Client: The target is a DUF4352 domain-containing protein from Clostridioides difficile: MDGAKVSVKNVRKLESDSNVYAVEIEITNTGDTDLESDFLQNYILKTDDNTVGNAINNQELNGELLFDTIHPGDTLKGEIAFELTKDTKPKTIEIAYENVGKYTVFDL

The starting binder is a nanobody, numbered sequentially along its chain: QVQLVESGGGLVQAGGSLRLSCAASGLTFSTSNMGWFRQAPGKEREFVAAITYTGKTKYADSVKGRFTISRDNSKNTQYLQMNSLKPEDTAVYYCAASQTPNFSNSSLYTYWGQGTQVTVSS

Here is the predicted structure of the unmutated complex.
Amino acid sequence: MDGAKVSVKNVRKLESDSNVYAVEIEITNTGDTDLESDFLQNYILKTDDNTVGNAINNQELNGELLFDTIHPGDTLKGEIAFELTKDTKPKTIEIAYENVGKYTVFDL
Amino acid sequence: QVQLVESGGGLVQAGGSLRLSCAASGLTFSTSNMGWFRQAPGKEREFVAAITYTGKTKYADSVKGRFTISRDNSKNTQYLQMNSLKPEDTAVYYCAASQTPNFSNSSLYTYWGQGTQVTVSS
Repeated sequence: MDGAKVSVKNVRKLESDSNVYAVEIEITNTGDTDLESDFLQNYILKTDDNTVGNAINNQELNGELLFDTIHPGDTLKGEIAFELTKDTKPKTIEIAYENVGKYTVFDL
Repeated sequence: QVQLVESGGGLVQAGGSLRLSCAASGLTFSTSNMGWFRQAPGKEREFVAAITYTGKTKYADSVKGRFTISRDNSKNTQYLQMNSLKPEDTAVYYCAASQTPNFSNSSLYTYWGQGTQVTVSS
């Protein structure tokens, strides 16, 4: 009973004085009961230089992933912003699931 | 330095209403997520409500339909409107703030107020 499909749809660089990227994520409820979007607990972006991006709030994002209930069959779309070390680029994002220490790695 | 200052607490009879305010300074309020937590004597601090910097809200099940969180970025202030108060709502209420998107519990909030007492008599 997986109950959710998580996918990365896009990565875009924001116009900023610092090195900021937005990662677009979709969450589809494939189960038969409501899913709280907060079940994804951590988003860890690694760069091509193996540094870790810093998750930040940003007013230019298209959609927000927190605090939503996803009904069966529905999809939530949103972006998370990361500030990366200067002159690095996103390489992977790891998304951790609630309560299990399990994660999925996506190539960016 | 960041300061969060709560006000609006007090004594109220069951069924009554109170409005809490939390004025913030020393942070960029427009990109901060804000929350309310409460702690009754002898109990652990518990989540009450949160509002993200974009205006999305979340409530504890025990307060849904009775409490409303809001924010006014022009005043650097968040609010908690508490209606239909019950004796079980008696607690010290704390304002909290975070400038990151990942929060699931109190450990993810960086800044805290001193608290304001709410007492609901039967």

Consultant: The structures and every effect on binding are computational judgments from a model, not measurements.

Client: The first trial changes the binder's threonine 100 to glycine, in CDR3.

Consultant: It comes out ahead in the prediction and becomes the incumbent. Thr100 only grazes the target's Ala55 and Asn57, and glycine also brushes Ile56. Binder Phe103 shifts from target Phe67 to Gln41 and Tyr43. Removing a branched side chain may let CDR3 settle differently.

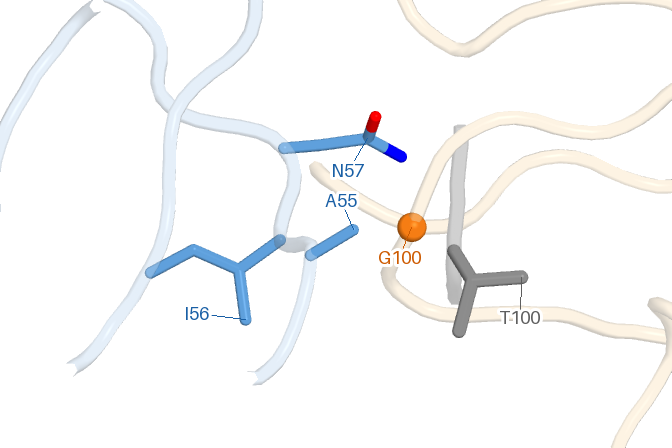
Threonine 100 to glycine beside Ala55, Ile56 and Asn57, with the old side chain gray, the new orange and target residues blue. In every panel, a dashed line is a polar contact in that particular model; the text counts only contacts that most of the models share.

Client: What about glutamine 99 to leucine, also in CDR3?

Consultant: Predicted binding is about unchanged, so the incumbent stays. Both residues hydrogen bond to the target's Asn57 backbone to backbone, which needs no particular side chain. Leucine's backbone adds further bonding to Asn57, without evident benefit.

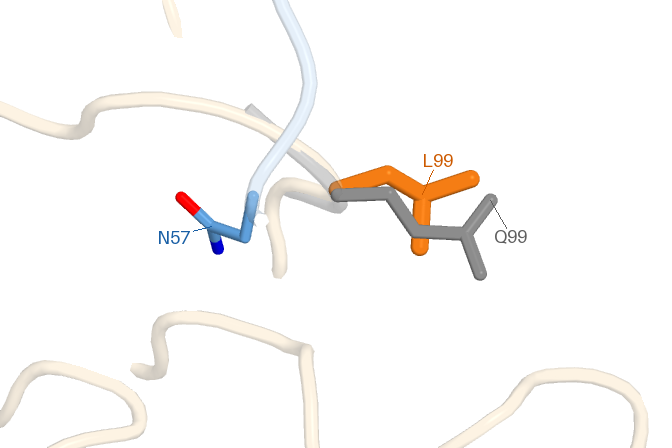
Glutamine 99 to leucine beside target Asn57.

Client: And asparagine 33 to aspartate in CDR1, with phenylalanine 103 to glutamine in CDR3?

Consultant: The modelled interaction gets stronger, and both edits carry forward. Asp33 keeps the hydrogen bond to target Asn57, though it sits near the like-charged Glu64. Gln103 keeps target Leu66 but trades Gln41 and Tyr43 for Asp38 and a hydrogen bond to Leu40's backbone. Binder Pro101 gains contact with target Ile56. Neither edit can be credited alone.

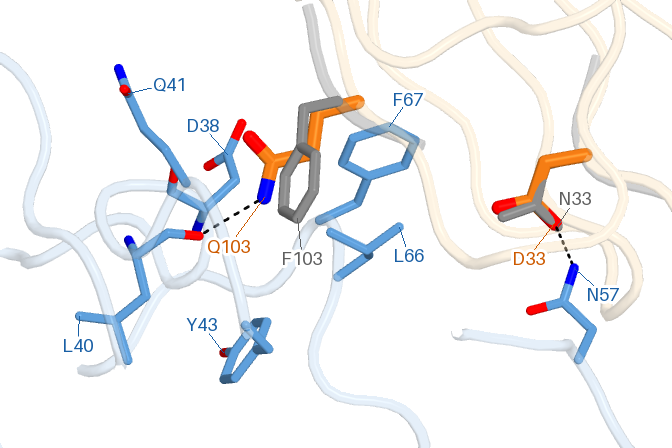
Asparagine 33 to aspartate and phenylalanine 103 to glutamine, with target Asp38, Leu40, Asn57 and Leu66.

Client: Next is aspartate 33 to asparagine, with asparagine 102 to leucine in CDR3.

Consultant: That pair is predicted to weaken binding. Asn33 still bonds to target Asn57 and removes the like-charge pairing, while Leu102 rests against target Phe67, which asparagine only skims. Both look harmless or helpful, so the contacts don't explain the loss.

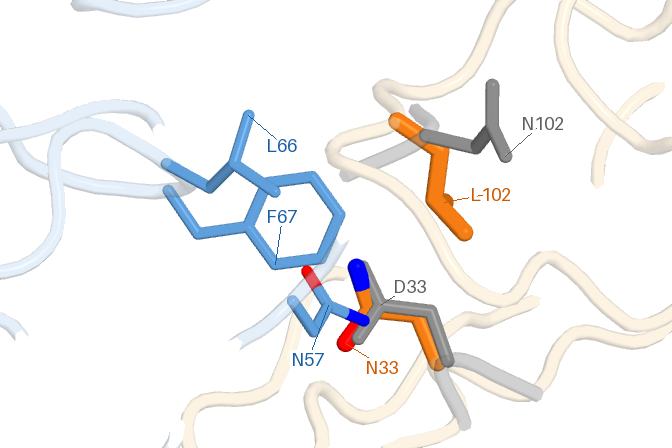
Aspartate 33 to asparagine and asparagine 102 to leucine, near target Asn57, Leu66 and Phe67.

Client: In CDR2, how do threonine 52 to glycine and lysine 58 to glutamine fare?

Consultant: They come out far behind in the prediction. Thr52 hydrogen bonds to target Glu64 and nestles against Leu66 and Phe67; glycine retains only a faint touch on Phe67. Gln58 loses lysine's salt bridge to target Asp38, and binder Lys56 loses its bonds to the target backbone. CDR2's polar network seems to unravel, though the blame can't be divided.

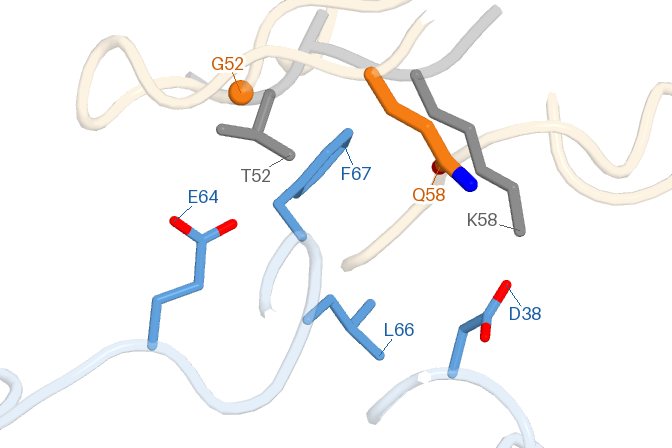
Threonine 52 to glycine and lysine 58 to glutamine, with target Asp38, Glu64, Leu66 and Phe67.

Client: Suppose lysine 58 to glutamine comes with tyrosine 53 to tryptophan instead.

Consultant: The modelled interaction gets weaker. Tryptophan lies along the target's Asn57, Asn58 and Gln59 but lacks tyrosine's hydrogen bond to the Asn58 backbone. Binder Gln58 offers target Asp38 a neutral hydrogen bond in place of the salt bridge. Either loss could matter.

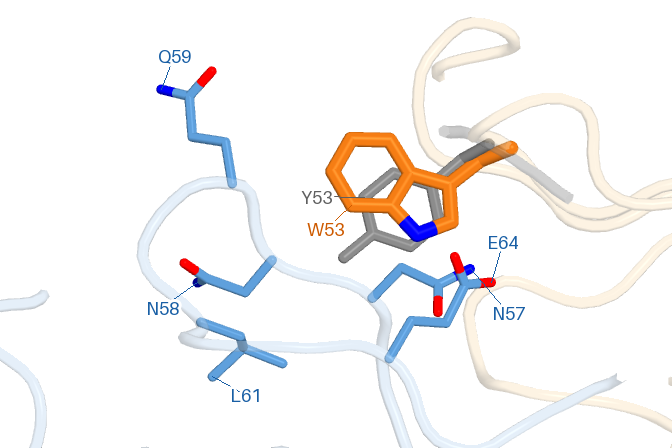
Tyrosine 53 to tryptophan beside target Asn57, Asn58 and Gln59.

Client: What does threonine 52 to asparagine do alone?

Consultant: It falls behind the incumbent in the prediction. Asparagine still hydrogen bonds to target Glu64 and meets Phe67, but no longer fits snugly against Glu64 and Leu66. Binder Lys56 also loses its bonds to those residues' backbones. Threonine's compact shape apparently matters alongside its polarity.

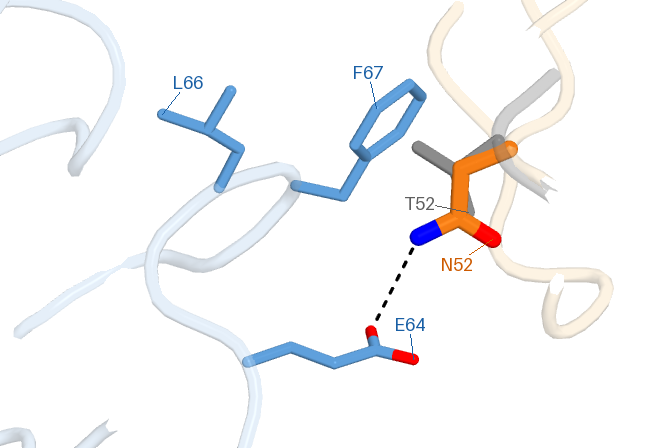
Threonine 52 to asparagine, with target Glu64, Leu66 and Phe67.

Client: Now asparagine 102 to threonine, with glutamine 103 to phenylalanine.

Consultant: This is predicted to strengthen binding, making it the new incumbent. The restored Phe103 gives up target Asp38 and Leu40 to lie against Gln41, Tyr43 and Leu66, a plausible seat for an aromatic ring. Thr102 just brushes target Leu66, which binder Pro101 now contacts. The gain belongs to the pair.

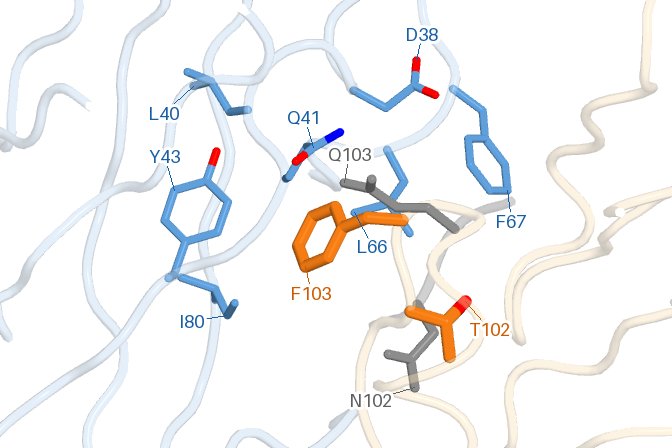
Asparagine 102 to threonine and glutamine 103 to phenylalanine, with target Gln41, Tyr43 and Leu66.

Client: How about glycine 100 to threonine, with serine 104 to glycine in CDR3?

Consultant: Predicted binding weakens. Both positions touch the target only lightly, before and after. Binder Pro101 and Phe103 gain contacts, but Gln99 loses its backbone bond to target Asn57. A change in loop shape may be responsible, which would fit the earlier preference for Gly100.

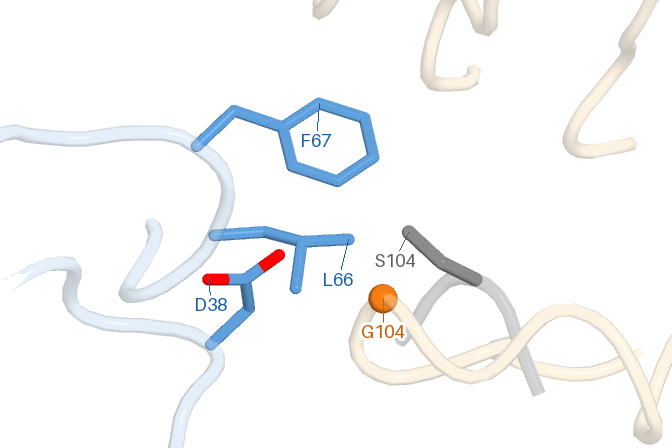
Serine 104 to glycine near target Asp38, Leu66 and Phe67.

Client: What happens with aspartate 33 to tryptophan?

Consultant: It comes out far behind in the prediction, with no reliable binding arrangement. Aspartate hydrogen bonds to target Asn57, and a large ring system probably cannot fit in its place.

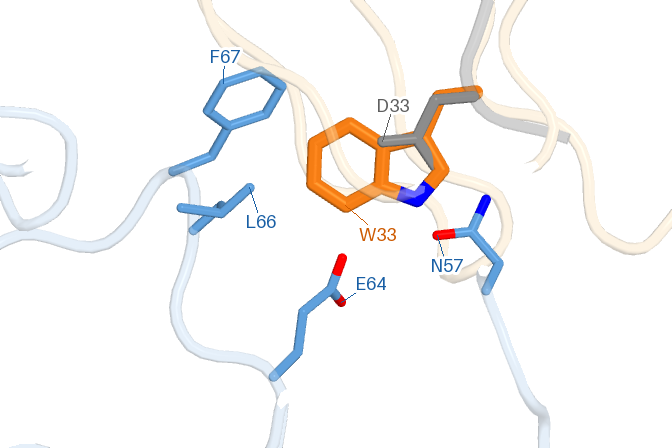
Aspartate 33 to tryptophan, with target Asn57, Glu64, Leu66 and Phe67.

Client: And threonine 52 to valine, together with glycine 100 to serine?

Consultant: The modelled interaction gets much weaker. Valine mimics threonine's shape and keeps target Leu66 and Phe67, but has no hydroxyl to bond with Glu64. New hydrogen bonds from binder Ser100 to target Ala55's backbone and binder Ser104 to target Asp38 don't compensate. The missing hydroxyl is a reasonable suspect, though Ser100 may contribute.

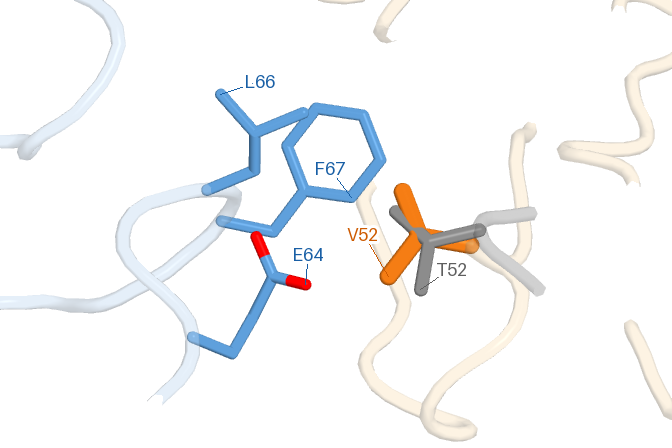
Threonine 52 to valine beside target Glu64, Leu66 and Phe67.

Client: Then there is tyrosine 53 to serine.

Consultant: That is predicted to weaken binding. Tyrosine covers the target's Asn57, Asn58 and Gln59 and bonds to the Asn58 backbone, whereas serine scarcely reaches Asn57. A hydroxyl seems insufficient without the ring that carries it to the target.

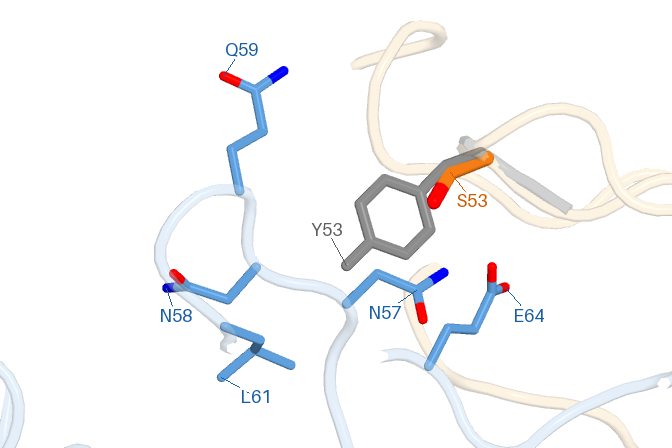
Tyrosine 53 to serine near target Asn57, Asn58 and Gln59.

Client: What of glutamine 99 to aspartate, with glycine 100 to methionine?

Consultant: The prediction puts them far behind. Asp99 loses the backbone bond to target Asn57, Met100 makes only glancing contact despite its length, and binder Pro101 leaves target Leu66. Bulk at 100 could distort the loop, or added negative charge could suit this acidic target poorly.

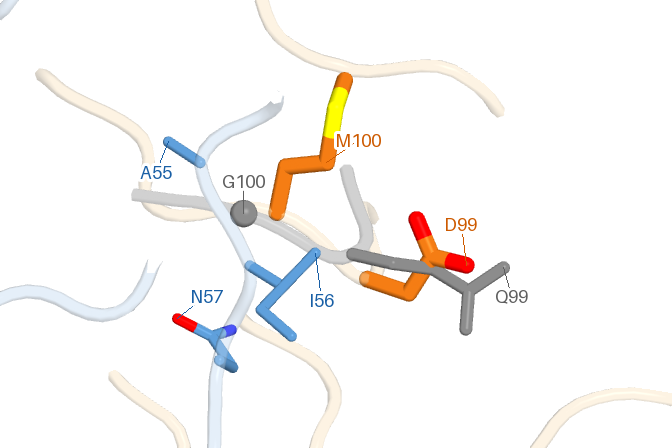
Glutamine 99 to aspartate and glycine 100 to methionine, by target Ala55, Ile56 and Asn57.

Client: Next comes threonine 57 to isoleucine in CDR2, with glycine 100 to aspartate.

Consultant: Binding is predicted to weaken sharply, and the model finds no trustworthy placement. In the incumbent, binder Thr57 only skims target Phe67, while Gly100 lies beside target Ala55, Ile56 and Asn57. A charged side chain may fit badly there, but its effect isn't separable from isoleucine's.

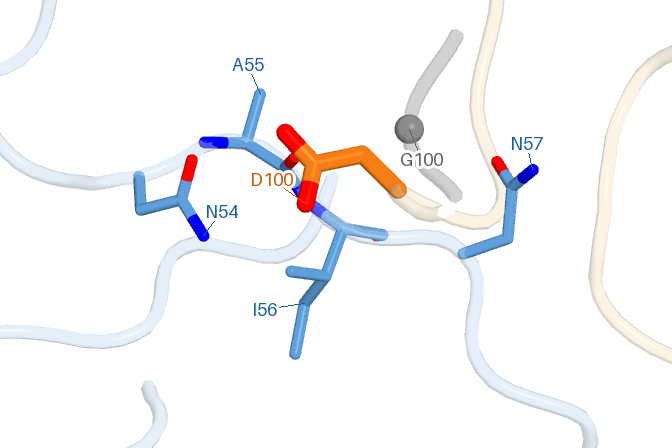
Glycine 100 to aspartate, overlaid on the earlier design's pose, with target Asn54, Ala55, Ile56 and Asn57.

Client: How do glutamine 99 to arginine and leucine 108 to proline, both in CDR3, compare?

Consultant: They come out about level in the prediction, and the incumbent stays. Arg99 preserves the backbone bond to target Asn57, as leucine does at that position. Pro108 gives up Leu108's contact with target Asn42, suggesting that contact is dispensable, at least in this pairing.

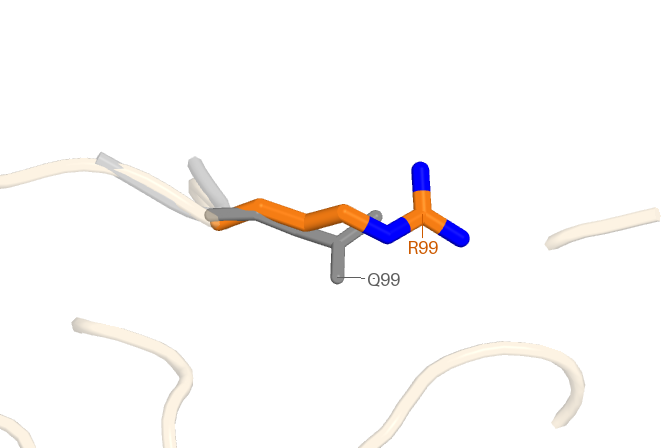
Glutamine 99 to arginine, with no target residue close enough to draw.

Client: And aspartate 33 to leucine, with glutamine 99 to leucine?

Consultant: The modelled interaction becomes far weaker, with no dependable docked structure. Leu99 is neutral in an earlier design, so suspicion falls on Leu33, whose hydrophobic side chain cannot replace aspartate's hydrogen bond to target Asn57.

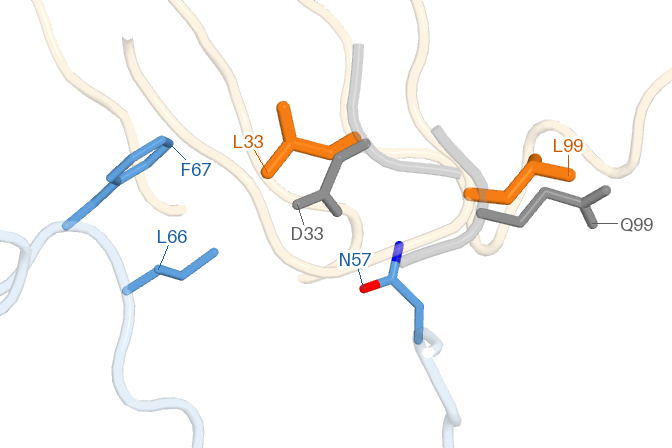
Aspartate 33 to leucine and glutamine 99 to leucine, with target Asn57, Leu66 and Phe67.

Client: What about tyrosine 53 to leucine, with threonine 57 to proline?

Consultant: They land far behind in the prediction. Leu53 keeps target Asn57 but loses Asn58, Gln59 and the hydrogen bond. Binder Pro57 grazes target Phe67 as threonine does, yet may bend CDR2, since the flanking Lys56 and Lys58 both lose some contact.

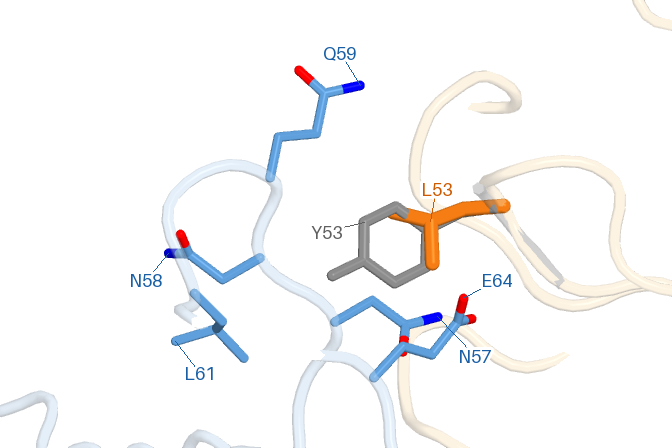
Tyrosine 53 to leucine near target Asn57, Asn58 and Gln59.

Client: In CDR3, what does proline 101 to tyrosine do?

Consultant: It is predicted to weaken binding greatly. Proline tucks among the target's Ala55, Ile56, Leu66 and Ile80, while tyrosine keeps only Leu66 and Ile80. This hydrophobic patch seems to suit a compact ring, and proline may also hold the loop's shape.

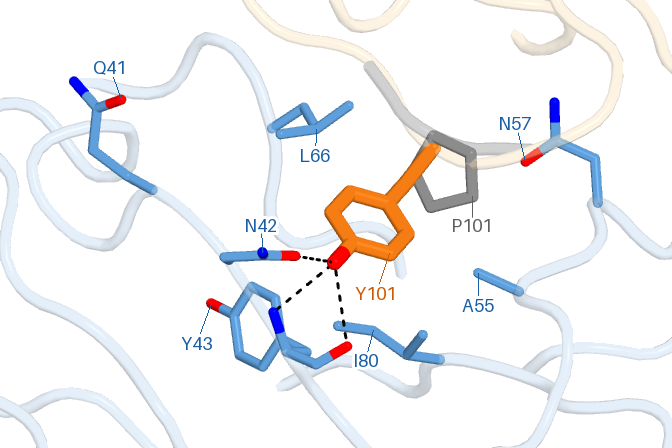
Proline 101 to tyrosine, with target Ala55, Leu66 and Ile80.

Client: And proline 101 to alanine?

Consultant: It comes out behind in the prediction, though less so than tyrosine. Alanine retains only target Ile80, and binder Phe103's new contact with target Leu40 doesn't make up for it. Smallness alone appears insufficient, as alanine lacks proline's surface and rigidity.

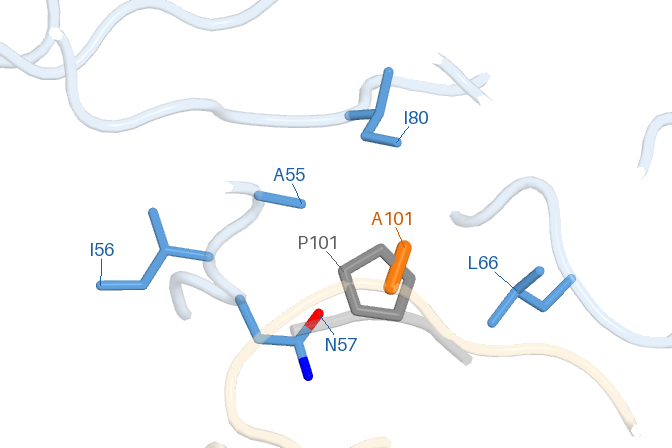
Proline 101 to alanine, with target Ala55, Ile56, Leu66 and Ile80.

Client: Which design is best overall?

Consultant: The incumbent carrying asparagine 33 to aspartate, threonine 100 to glycine and asparagine 102 to threonine, with Phe103 restored. It comes out far ahead of the start in the prediction, although confidence in its interface is moderate.

Its sequence is: QVQLVESGGGLVQAGGSLRLSCAASGLTFSTSDMGWFRQAPGKEREFVAAITYTGKTKYADSVKGRFTISRDNSKNTQYLQMNSLKPEDTAVYYCAASQGPTFSNSSLYTYWGQGTQVTVSS

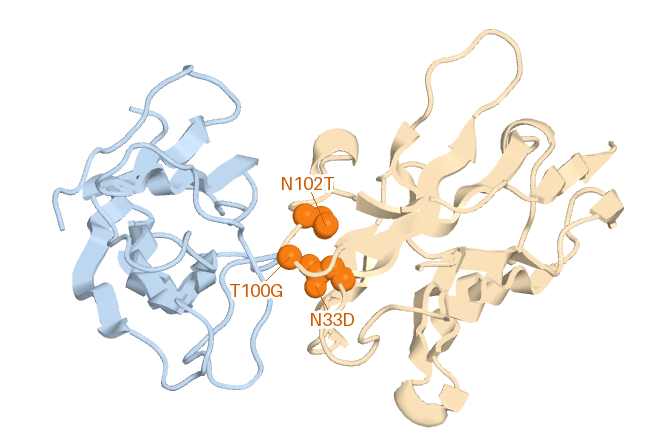
The final complex, target pale blue and binder pale orange, with side chains that differ from the start as orange spheres.

Client: So what does this target want from a binder?

Consultant: The predictions favor polar anchors on its loops alongside close hydrophobic contact. In CDR1, that means a small polar residue at 33, preferably aspartate, bonding to target Asn57. In CDR2, they favor Thr52 for both shape and its bond to target Glu64, and Tyr53 along target Asn57 to Gln59. Binder Lys56 and Lys58 pair with target Asp68 and Asp38, though neither is tested alone.

In CDR3, they favor glycine at 100, proline at 101 against the hydrophobic patch, and Thr102 together with Phe103, whose ring meets target Gln41, Tyr43 and Leu66. Position 99 seems flexible provided its backbone bond to target Asn57 survives. The predictions argue against bulky or hydrophobic residues at 33, added side chains at 100, and replacing Thr52, Tyr53 or Pro101.